# Reading a minibinder's interface with a DinB family protein

The target is a DinB family protein from Mucilaginibacter: MTTIAQKLQDSLQQILSNDPWYGPATYDIIENITFEAAYEVPQGSVHSIAGILLHMLGWTQEVTDRMQGQTAGEPAGGDWPDPGHPDDDKWKQLIADFKLANVTLAGVIQKFPGSKWDEPINDHRDPELGGKGVSYQALIEGLIQHHVYHSGQIALLNRIVG

The starting design is a 71-residue minibinder: DDDDDDEELELMEEMDEIFAEAMDILFEVFDDDDDDLDDEELMELFQQADAKANRFEEIMFRPFRRFRRRR

In silico complex, binder last:
């Protein structure tokens, strides 16, 4: 019998590193991008690949905090941190940080009380926008989707700049 | 049959639709056999996907909105 936690962990692992049905896994995509390409901002975009990965990292960390009961807010480094200048060590460290953040999240998912998955997160959103936070399960499903489509954006930008 | 659950279901359905539309735009990138698109066409696809992503993130992740409160 597969628990909700195990299903979510399997889905997260699948899209990050384990042969997703739609195409290459996130880690395969980002590890094949040069640091020069990662910091390019082509005409028509406001974000570089590194900017998108920083955005994904920040939201992974924010979701991890929400899983642990923190009031929903913006990631500590902001929604779209400035990637700064191109640097190979920085790019490699960003990839490593993103991987570590997802390992940390997987651990939080694994330990999450099974009776709480359908409970709302600690969110004080304006009632005009639905009035309640999403469930803890929906939050993780949303982060997985967030990883998938930003991975697609990264792959698309790499075809342009790479 | 709970009408209060209809709001959450509608939100989840909106998220799924946005995700599917974004993925339809991005599937061209995942198919390495299709080299017909030039950089301008790829950038247009990126911008369309980015617009969908912004709505998705507003629903799921948006910061607390102080400007919408009224006295």
């Amino acid at each position: 019998m597969t628990t909700i936690a195990q299903k979510l962990q399997d889905s997260l692992q699948q899209i990050l590193s384990n042969d997703p049905w739609y195409g290459p896994a996130t880690y395969d995509i980002i590890e094949n991008i040069t640091f020069e390409a990662a910091y390019e901002v082509p005409q028509g975009s406001v974000h570089s690949i590194a900017g998108i990965l920083l955005h994904m990292l920040g939201w992974t960390q924010e979701v991890t905090d929400r899983m642990q009961g923190q009031t929903a807010g913006e990631p500590a480094g902001g929604d779209w941190p400035d990637p700064g200048h191109p640097d190979d060590d920085k790019w490699k460290q960003l990839i490593a940080d993103f991987k570590l953040a997802n390992v940390t999240l997987a651990g939080v998912i694994q330990k999450f009380p099974g009776s709480k998955w359908d409970e709302p997160i600690n969110d004080h959103r304006d009632p005009e926008l639905g009035g309640k936070g999403v469930s803890y399960q929906a939050l993780i499903e949303g982060l997985i989707q967030h990883h998938v489509y930003h991975s697609g954006q990264i792959a698309l930008l790499n075809r342009i700049v790479g | 049959d709970d009408d209060d659950d209809d709001e959450e279901l509608e939100l989840m359905e909106e998220m799924d639709e946005i995700f599917a539309e974004a993925m339809d735009i991005l599937f061209e990138v995942f198919d390495d056999d299709d080299d017909d698109l030039d950089d301008e066409e790829l950038m247009e696809l990126f911008q369309q996907a980015d617009a969908k992503a912004n709505r998705f993130e507003e629903i799921m992740f948006r910061p607390f909105r102080r400007f919408r409160r009224r006295r």

The site is mostly helical, with the target's stretch from Gly142 to Ile160 running through it, and the binder presents two helices to it. All structures and outcomes here are model predictions, untested by experiment. Substitutions are always in the binder, and the contact partners named are the target's.

## Mutant 1

Q: Binder Leu42 packs on Arg159 and Ile160, and Phe46 on Ser45, Ile52, Gln153 and Leu157. What does L42Q+F46M do?

A: Predicted affinity falls sharply, and no reliable pose emerges. Losing a broad ring and a nearby hydrophobic side chain together may undermine this end of the interface.

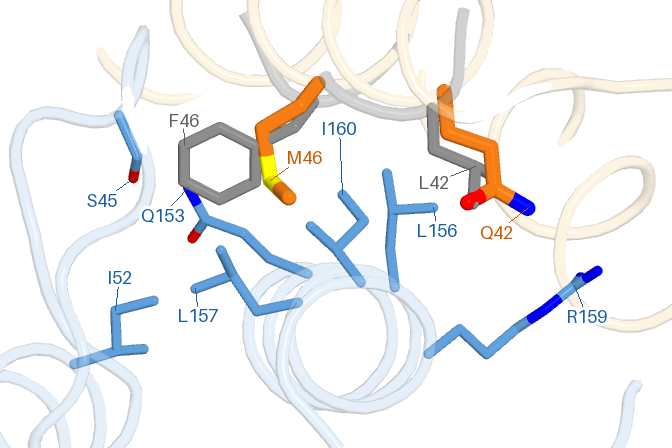
L42Q+F46M near target Ile52, Leu157, Arg159 and Ile160, with old side chains gray, new ones orange and target residues blue. Each close-up shows one of several predicted models, with close polar atoms joined by dashes; the description keeps to bonds found in a majority of the models.

## Mutant 2

Q: Binder Phe56 lies against Gly142, Gln145 and His146, while Glu57 hydrogen-bonds to His55, His146 and His150. How does F56L+E57T fare?

A: It is a poorer predicted binder. Leu56 misses Gly142, and Thr57 touches Trp59 but bonds to only His146 among the histidines. Both side chains may be too short.

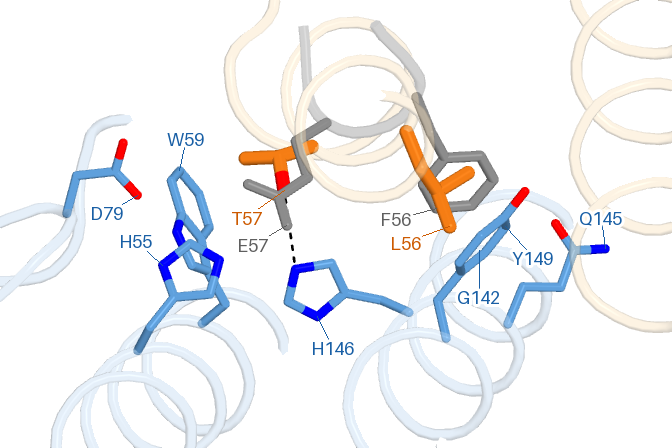
F56L+E57T with target His55, Trp59, Gly142, Gln145 and His146.

## Mutant 3

Q: Binder Leu42 rests on Arg159 and Ile160, and the histidine-bound Glu57 sits near the like-charged Asp79. What follows from L42Y+E57M?

A: The pair is computed to be unfavorable. Tyr42 adds Leu156 and a hydrogen bond to Arg159. Met57 packs on His55, Trp59 and His146 without hydrogen bonds, suggesting that the histidine bonds outweigh any repulsion from Asp79.

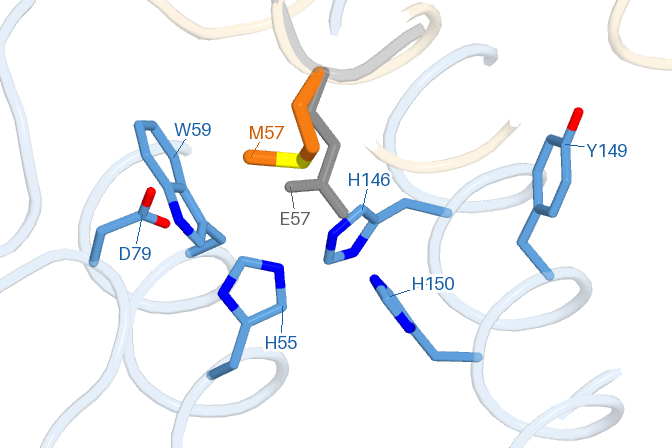
E57M among target His55, Trp59, Asp79, His146 and His150.

## Mutant 4

Q: Binder Asp39 grazes Arg159 and Ile160. Met60 packs on Val134, Ala138, Leu139 and Gly142, and its backbone bonds to Arg125. What about D39K+M60I?

A: Predicted affinity rises, making this the best design so far. Lys39 packs on Ile160 and hydrogen-bonds to its backbone, while Ile60 keeps only Gly142. The lysine's reach may explain the gain, though neither substitution is tried alone.

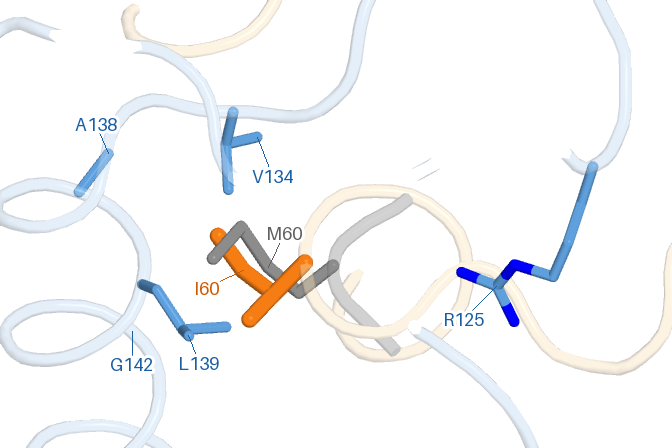
M60I beside target Arg125, Val134, Ala138, Leu139 and Gly142.

## Mutant 5

Q: Binder Leu42 now touches Leu156, Arg159 and Ile160, and Lys52 just brushes Tyr149. How does L42E+K52M compare?

A: It is expected to be a weaker binder. Glu42 keeps those partners and forms a salt bridge with Arg159, while Met52 stays marginal. Placing a charge against hydrophobic residues may cost more than the bridge returns.

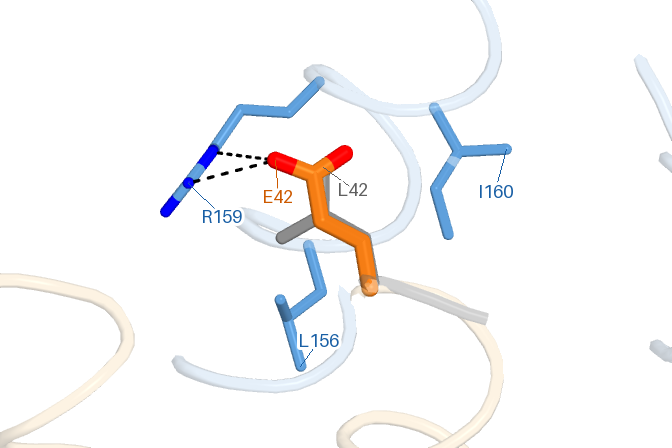
L42E with target Leu156, Arg159 and Ile160.

## Mutant 6

Q: Binder Met23 rests on Tyr22, and Phe61 nestles among Trp59, Val63, Leu143 and His146. What happens with M23V+F61I?

A: The pair is predicted to destabilize the complex severely, leaving no dependable pose. Both side chains shrink, and isoleucine probably cannot fill the ring's pocket.

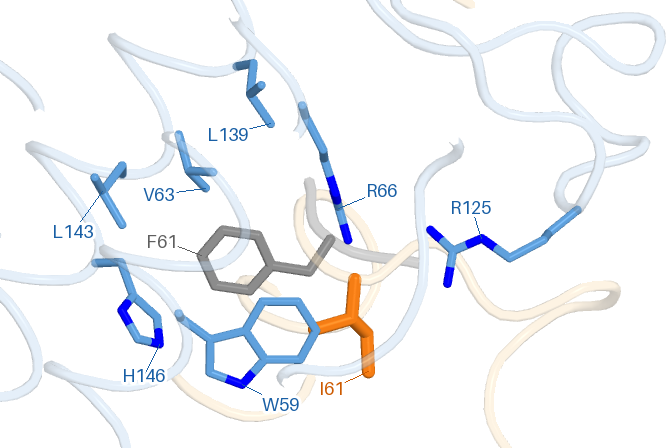
F61I near target Trp59, Val63, Leu143 and His146.

## Mutant 7

Q: Binder Asp32, in a loop, hardly reaches Arg159, while Phe61 occupies the pocket by Trp59. What comes of D32E+F61N?

A: This is a far poorer predicted binder, with no trustworthy pose. Since D32E is conservative and peripheral, the likelier cause is putting a small polar amide in a largely hydrophobic pocket.

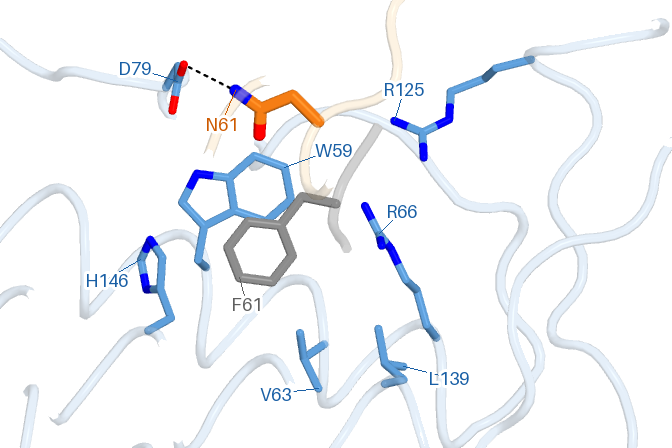
F61N near target Trp59, Val63, Leu139 and His146.

## Mutant 8

Q: Binder Leu37 skims Arg159, Leu42 packs on Leu156, Arg159 and Ile160, and Glu57 bonds to the histidines. What does L37F+L42K+E57L give?

A: Predicted affinity drops steeply, and the binder cannot be placed with confidence. Leucine cannot reproduce the glutamate's hydrogen bonds, and Lys42 could repel Arg159.

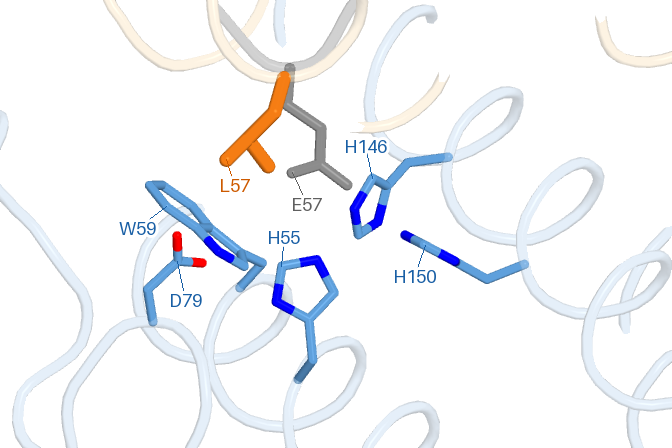
E57L near target His55, His146 and His150.

## Mutant 9

Q: Binder Arg65 scarcely touches Asp126, and Arg66 has no steady partner. What is the effect of R65S+R66Q?

A: Predicted affinity is essentially unchanged, and the pair is not kept. Ser65 grazes Glu74 and Gln66 stays free. Elsewhere, binder Asp35 gains a salt bridge with Arg159. These loop charges seem to contribute little.

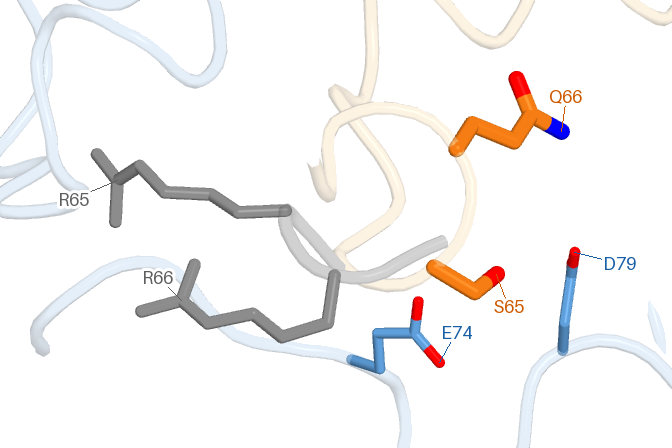
R65S+R66Q with target Glu74 and Asp79, the old binder overlaid on the new pose.

## Mutant 10

Q: Binder Leu26 packs on Gly152, Leu42 sits against Leu156, Arg159 and Ile160, and Arg65 brushes Asp126. How does L26N+L42H+R65A do?

A: It is predicted to destabilize the complex. Asn26 touches Tyr22 and bonds to the backbone of Val148 and Gly152, His42 keeps leucine's partners, and Ala65's backbone bonds to Asp126. The new bonds may not repay the loss of hydrophobic cover over Gly152.

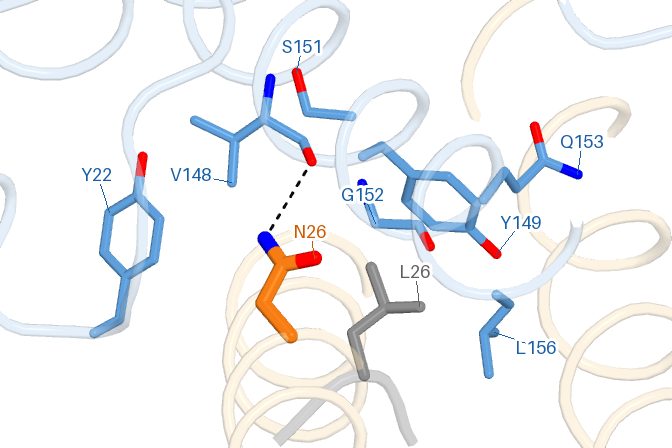
L26N with target Tyr22, Val148 and Gly152.

## Mutant 11

Q: Binder Phe56 covers Gly142, Gln145 and His146, next to the histidine-bound Glu57. Where does F56W+E57I lead?

A: To an expected weaker binder. Trp56 trades Gly142 for Tyr149, Ile57 merely packs on His146, and some packing elsewhere disappears. Every mutant replacing Glu57 so far has lost ground, which suggests that its hydrogen bonds matter, although it never changes alone.

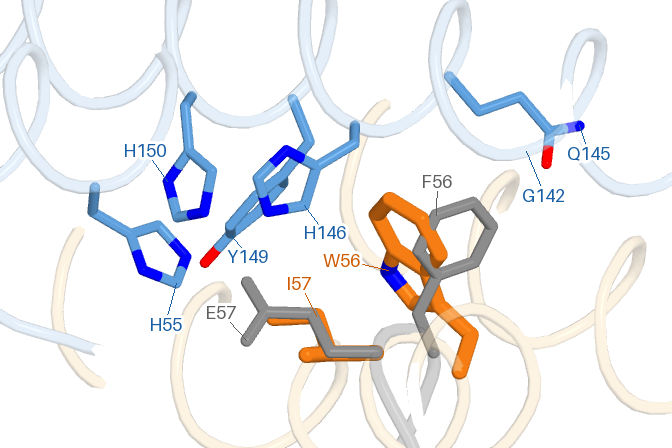
F56W+E57I with target His55, Gly142, His146, Tyr149 and His150.

## Mutant 12

Q: Binder Asp4 grazes Gly130 and Lys132, Ala53 packs on Tyr149 and bonds to it through the backbone, and Arg68 skims Leu129. What about D4L+A53M+R68D?

A: The set is computed to be about neutral and is left behind. Met53 packs on Tyr149 and His150, while Leu4 and Asp68 lack steady partners. Binder Phe46 loses Ile52, perhaps offsetting the added packing.

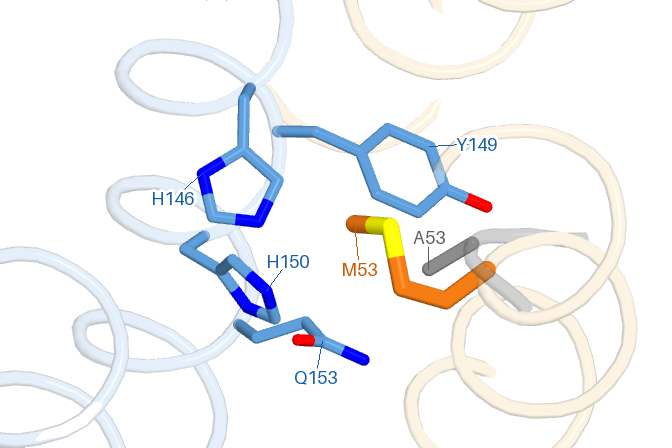
A53M beside target Tyr149 and His150.

## Mutant 13

Q: Binder Asp4 lightly touches Gly130 and Lys132, and Asp16 lightly touches Gln145. What does D4W+D16Y do?

A: It is computed to be strongly unfavorable, with no credible pose. The slight original contacts do not explain this, though two bulky rings might crowd the interface edge.

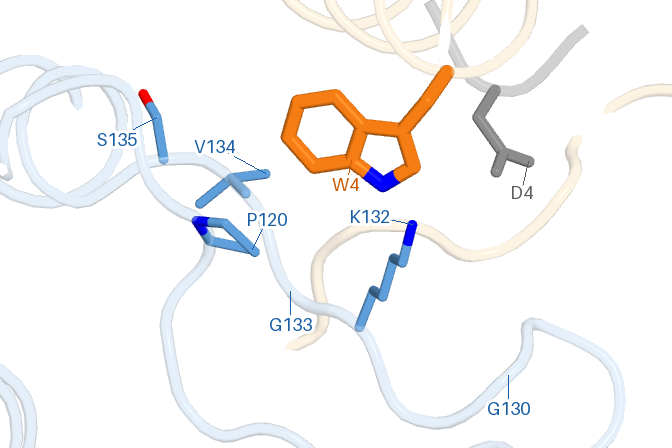
D4W near target Gly130, Lys132 and Val134.

## Mutant 14

Q: Binder Leu45 packs on Leu156, and Lys52 brushes Tyr149. How does L45F+K52M turn out?

A: Predicted affinity falls. Phe45 hardly reaches Leu156, and Met52 remains peripheral, although binder Val29 and Asp35 gain contacts with Arg159. The ring may fit less well than leucine, but K52M, also present in mutant 5, could contribute.

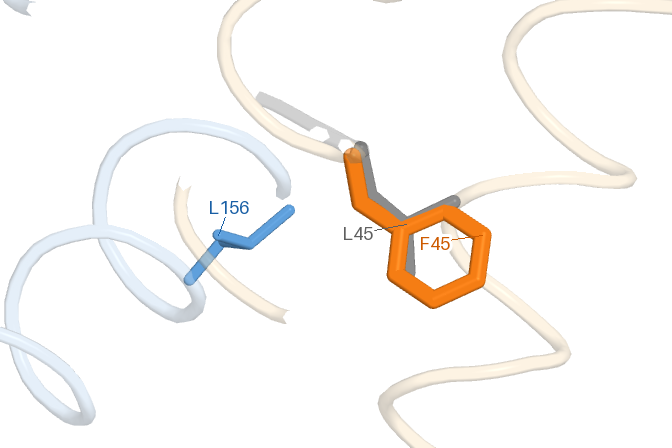
L45F beside target Leu156.

## Mutant 15

Q: Binder Leu42 lies against Leu156, Arg159 and Ile160, and Phe64 only skims Arg125. What follows from L42H+F64Y?

A: This is a better predicted binder and becomes the best design so far. His42 and Tyr64 keep their predecessors' partners, and binder Phe30 loses Ala155, so contacts do not explain the gain. Histidine is evidently acceptable here, pointing suspicion in mutant 10 toward L26N.

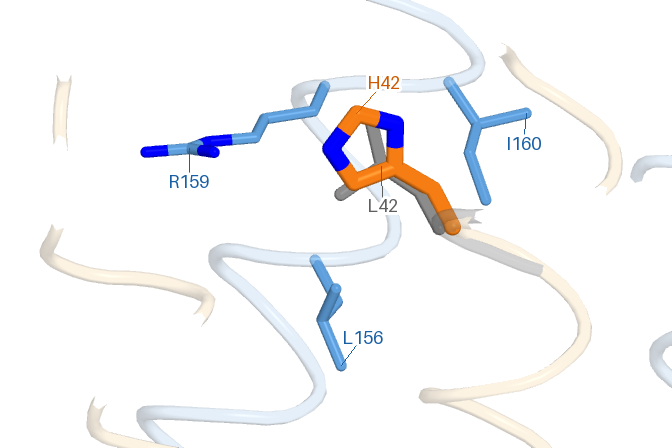
L42H with target Leu156, Arg159 and Ile160.

## Mutant 16

Q: Neither Asp33 nor Arg65 of the binder has a steady partner now. What is the result of D33E+R65A?

A: Predicted affinity holds about level, and the pair is not carried forward. Both new residues also stay clear of the target, which probably explains the indifference.

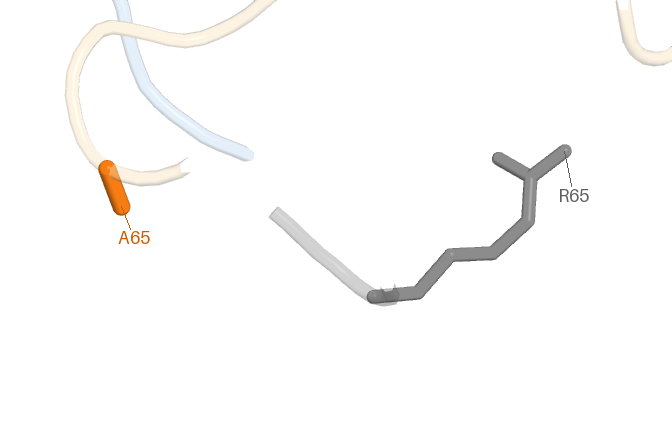
R65A, with the old binder overlaid on the new pose and no target residue close enough to draw.

## Mutant 17

Q: Binder Leu26 packs on Tyr149 and Gly152, while Lys52 grazes Tyr149. How does L26I+K52Y fare?

A: It is expected to be a much weaker binder. Ile26 keeps Tyr149 but loses Gly152, and Tyr52 makes little contact. As with L26N, leucine's fit over the glycine may be what is missing, though a role for K52Y cannot be excluded.

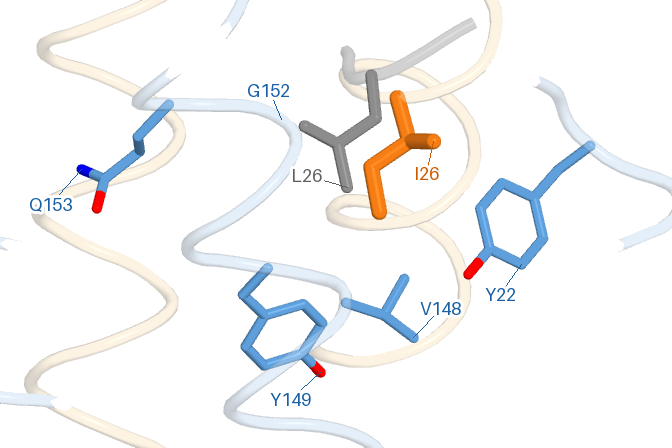
L26I with target Tyr149 and Gly152.

## Mutant 18

Q: Binder Ala22 packs on Tyr149, Ala49's backbone bonds to that tyrosine, and Tyr64 brushes Arg125. What does A22L+A49S+Y64P do?

A: The set is predicted to stabilize the complex and is kept. Leu22 packs on Tyr149, Ser49 takes over from binder Asp50 in hydrogen-bonding to Gln153, and Pro64 has no steady partner. Binder Phe56 and Glu57 also engage Tyr149, so closer enclosure of that ring may be the reason.

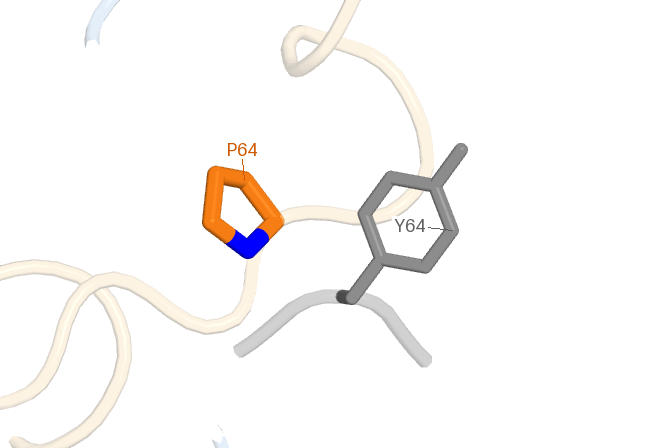
Y64P, with the old binder overlaid on the new pose and no target residue close enough to draw.

## What this target wants

The best design overall is mutant 18: DDDDDDEELELMEEMDEIFAELMDILFEVFDDDDDDLDKEEHMELFQQSDAKANRFEEIIFRPPRRFRRRR

It differs from the start by A22L+D39K+L42H+A49S+M60I+F64P and is a far better predicted binder, with a confidently modelled interface.

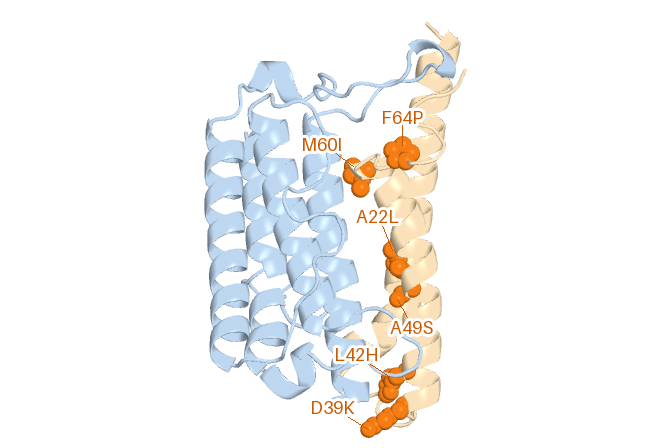
The final complex, with the target pale blue, the binder pale orange and side chains changed from the start as orange spheres.

Because substitutions always come in groups, lessons about single positions are inferences. The predictions favor binder Phe61 in the pocket by Trp59, Phe46 against Ile52 and Leu157, Phe56 over Gly142, and Leu26 over Gly152. Among these hydrophobic anchors, they favor Glu57 as a hydrogen-bond acceptor for His55, His146 and His150.

Around that core, the favored binder has Leu22 on Tyr149, a small polar Ser49 at Gln153, Leu45 near Leu156, hydrophobic Ile60 by Leu139, and Lys39 reaching Ile160. Histidine or leucine suits position 42, whereas both mutants with glutamate or lysine there are poorer predicted binders. Binder loop positions 33, 65 and 66 appear tolerant.

The predictions argue against shrinking the aromatic anchors, reshaping Leu26, replacing Glu57, swapping Lys52 for methionine or tyrosine, or adding bulky rings at both positions 4 and 16. A new hydrogen bond or salt bridge does not by itself make a better predicted binder.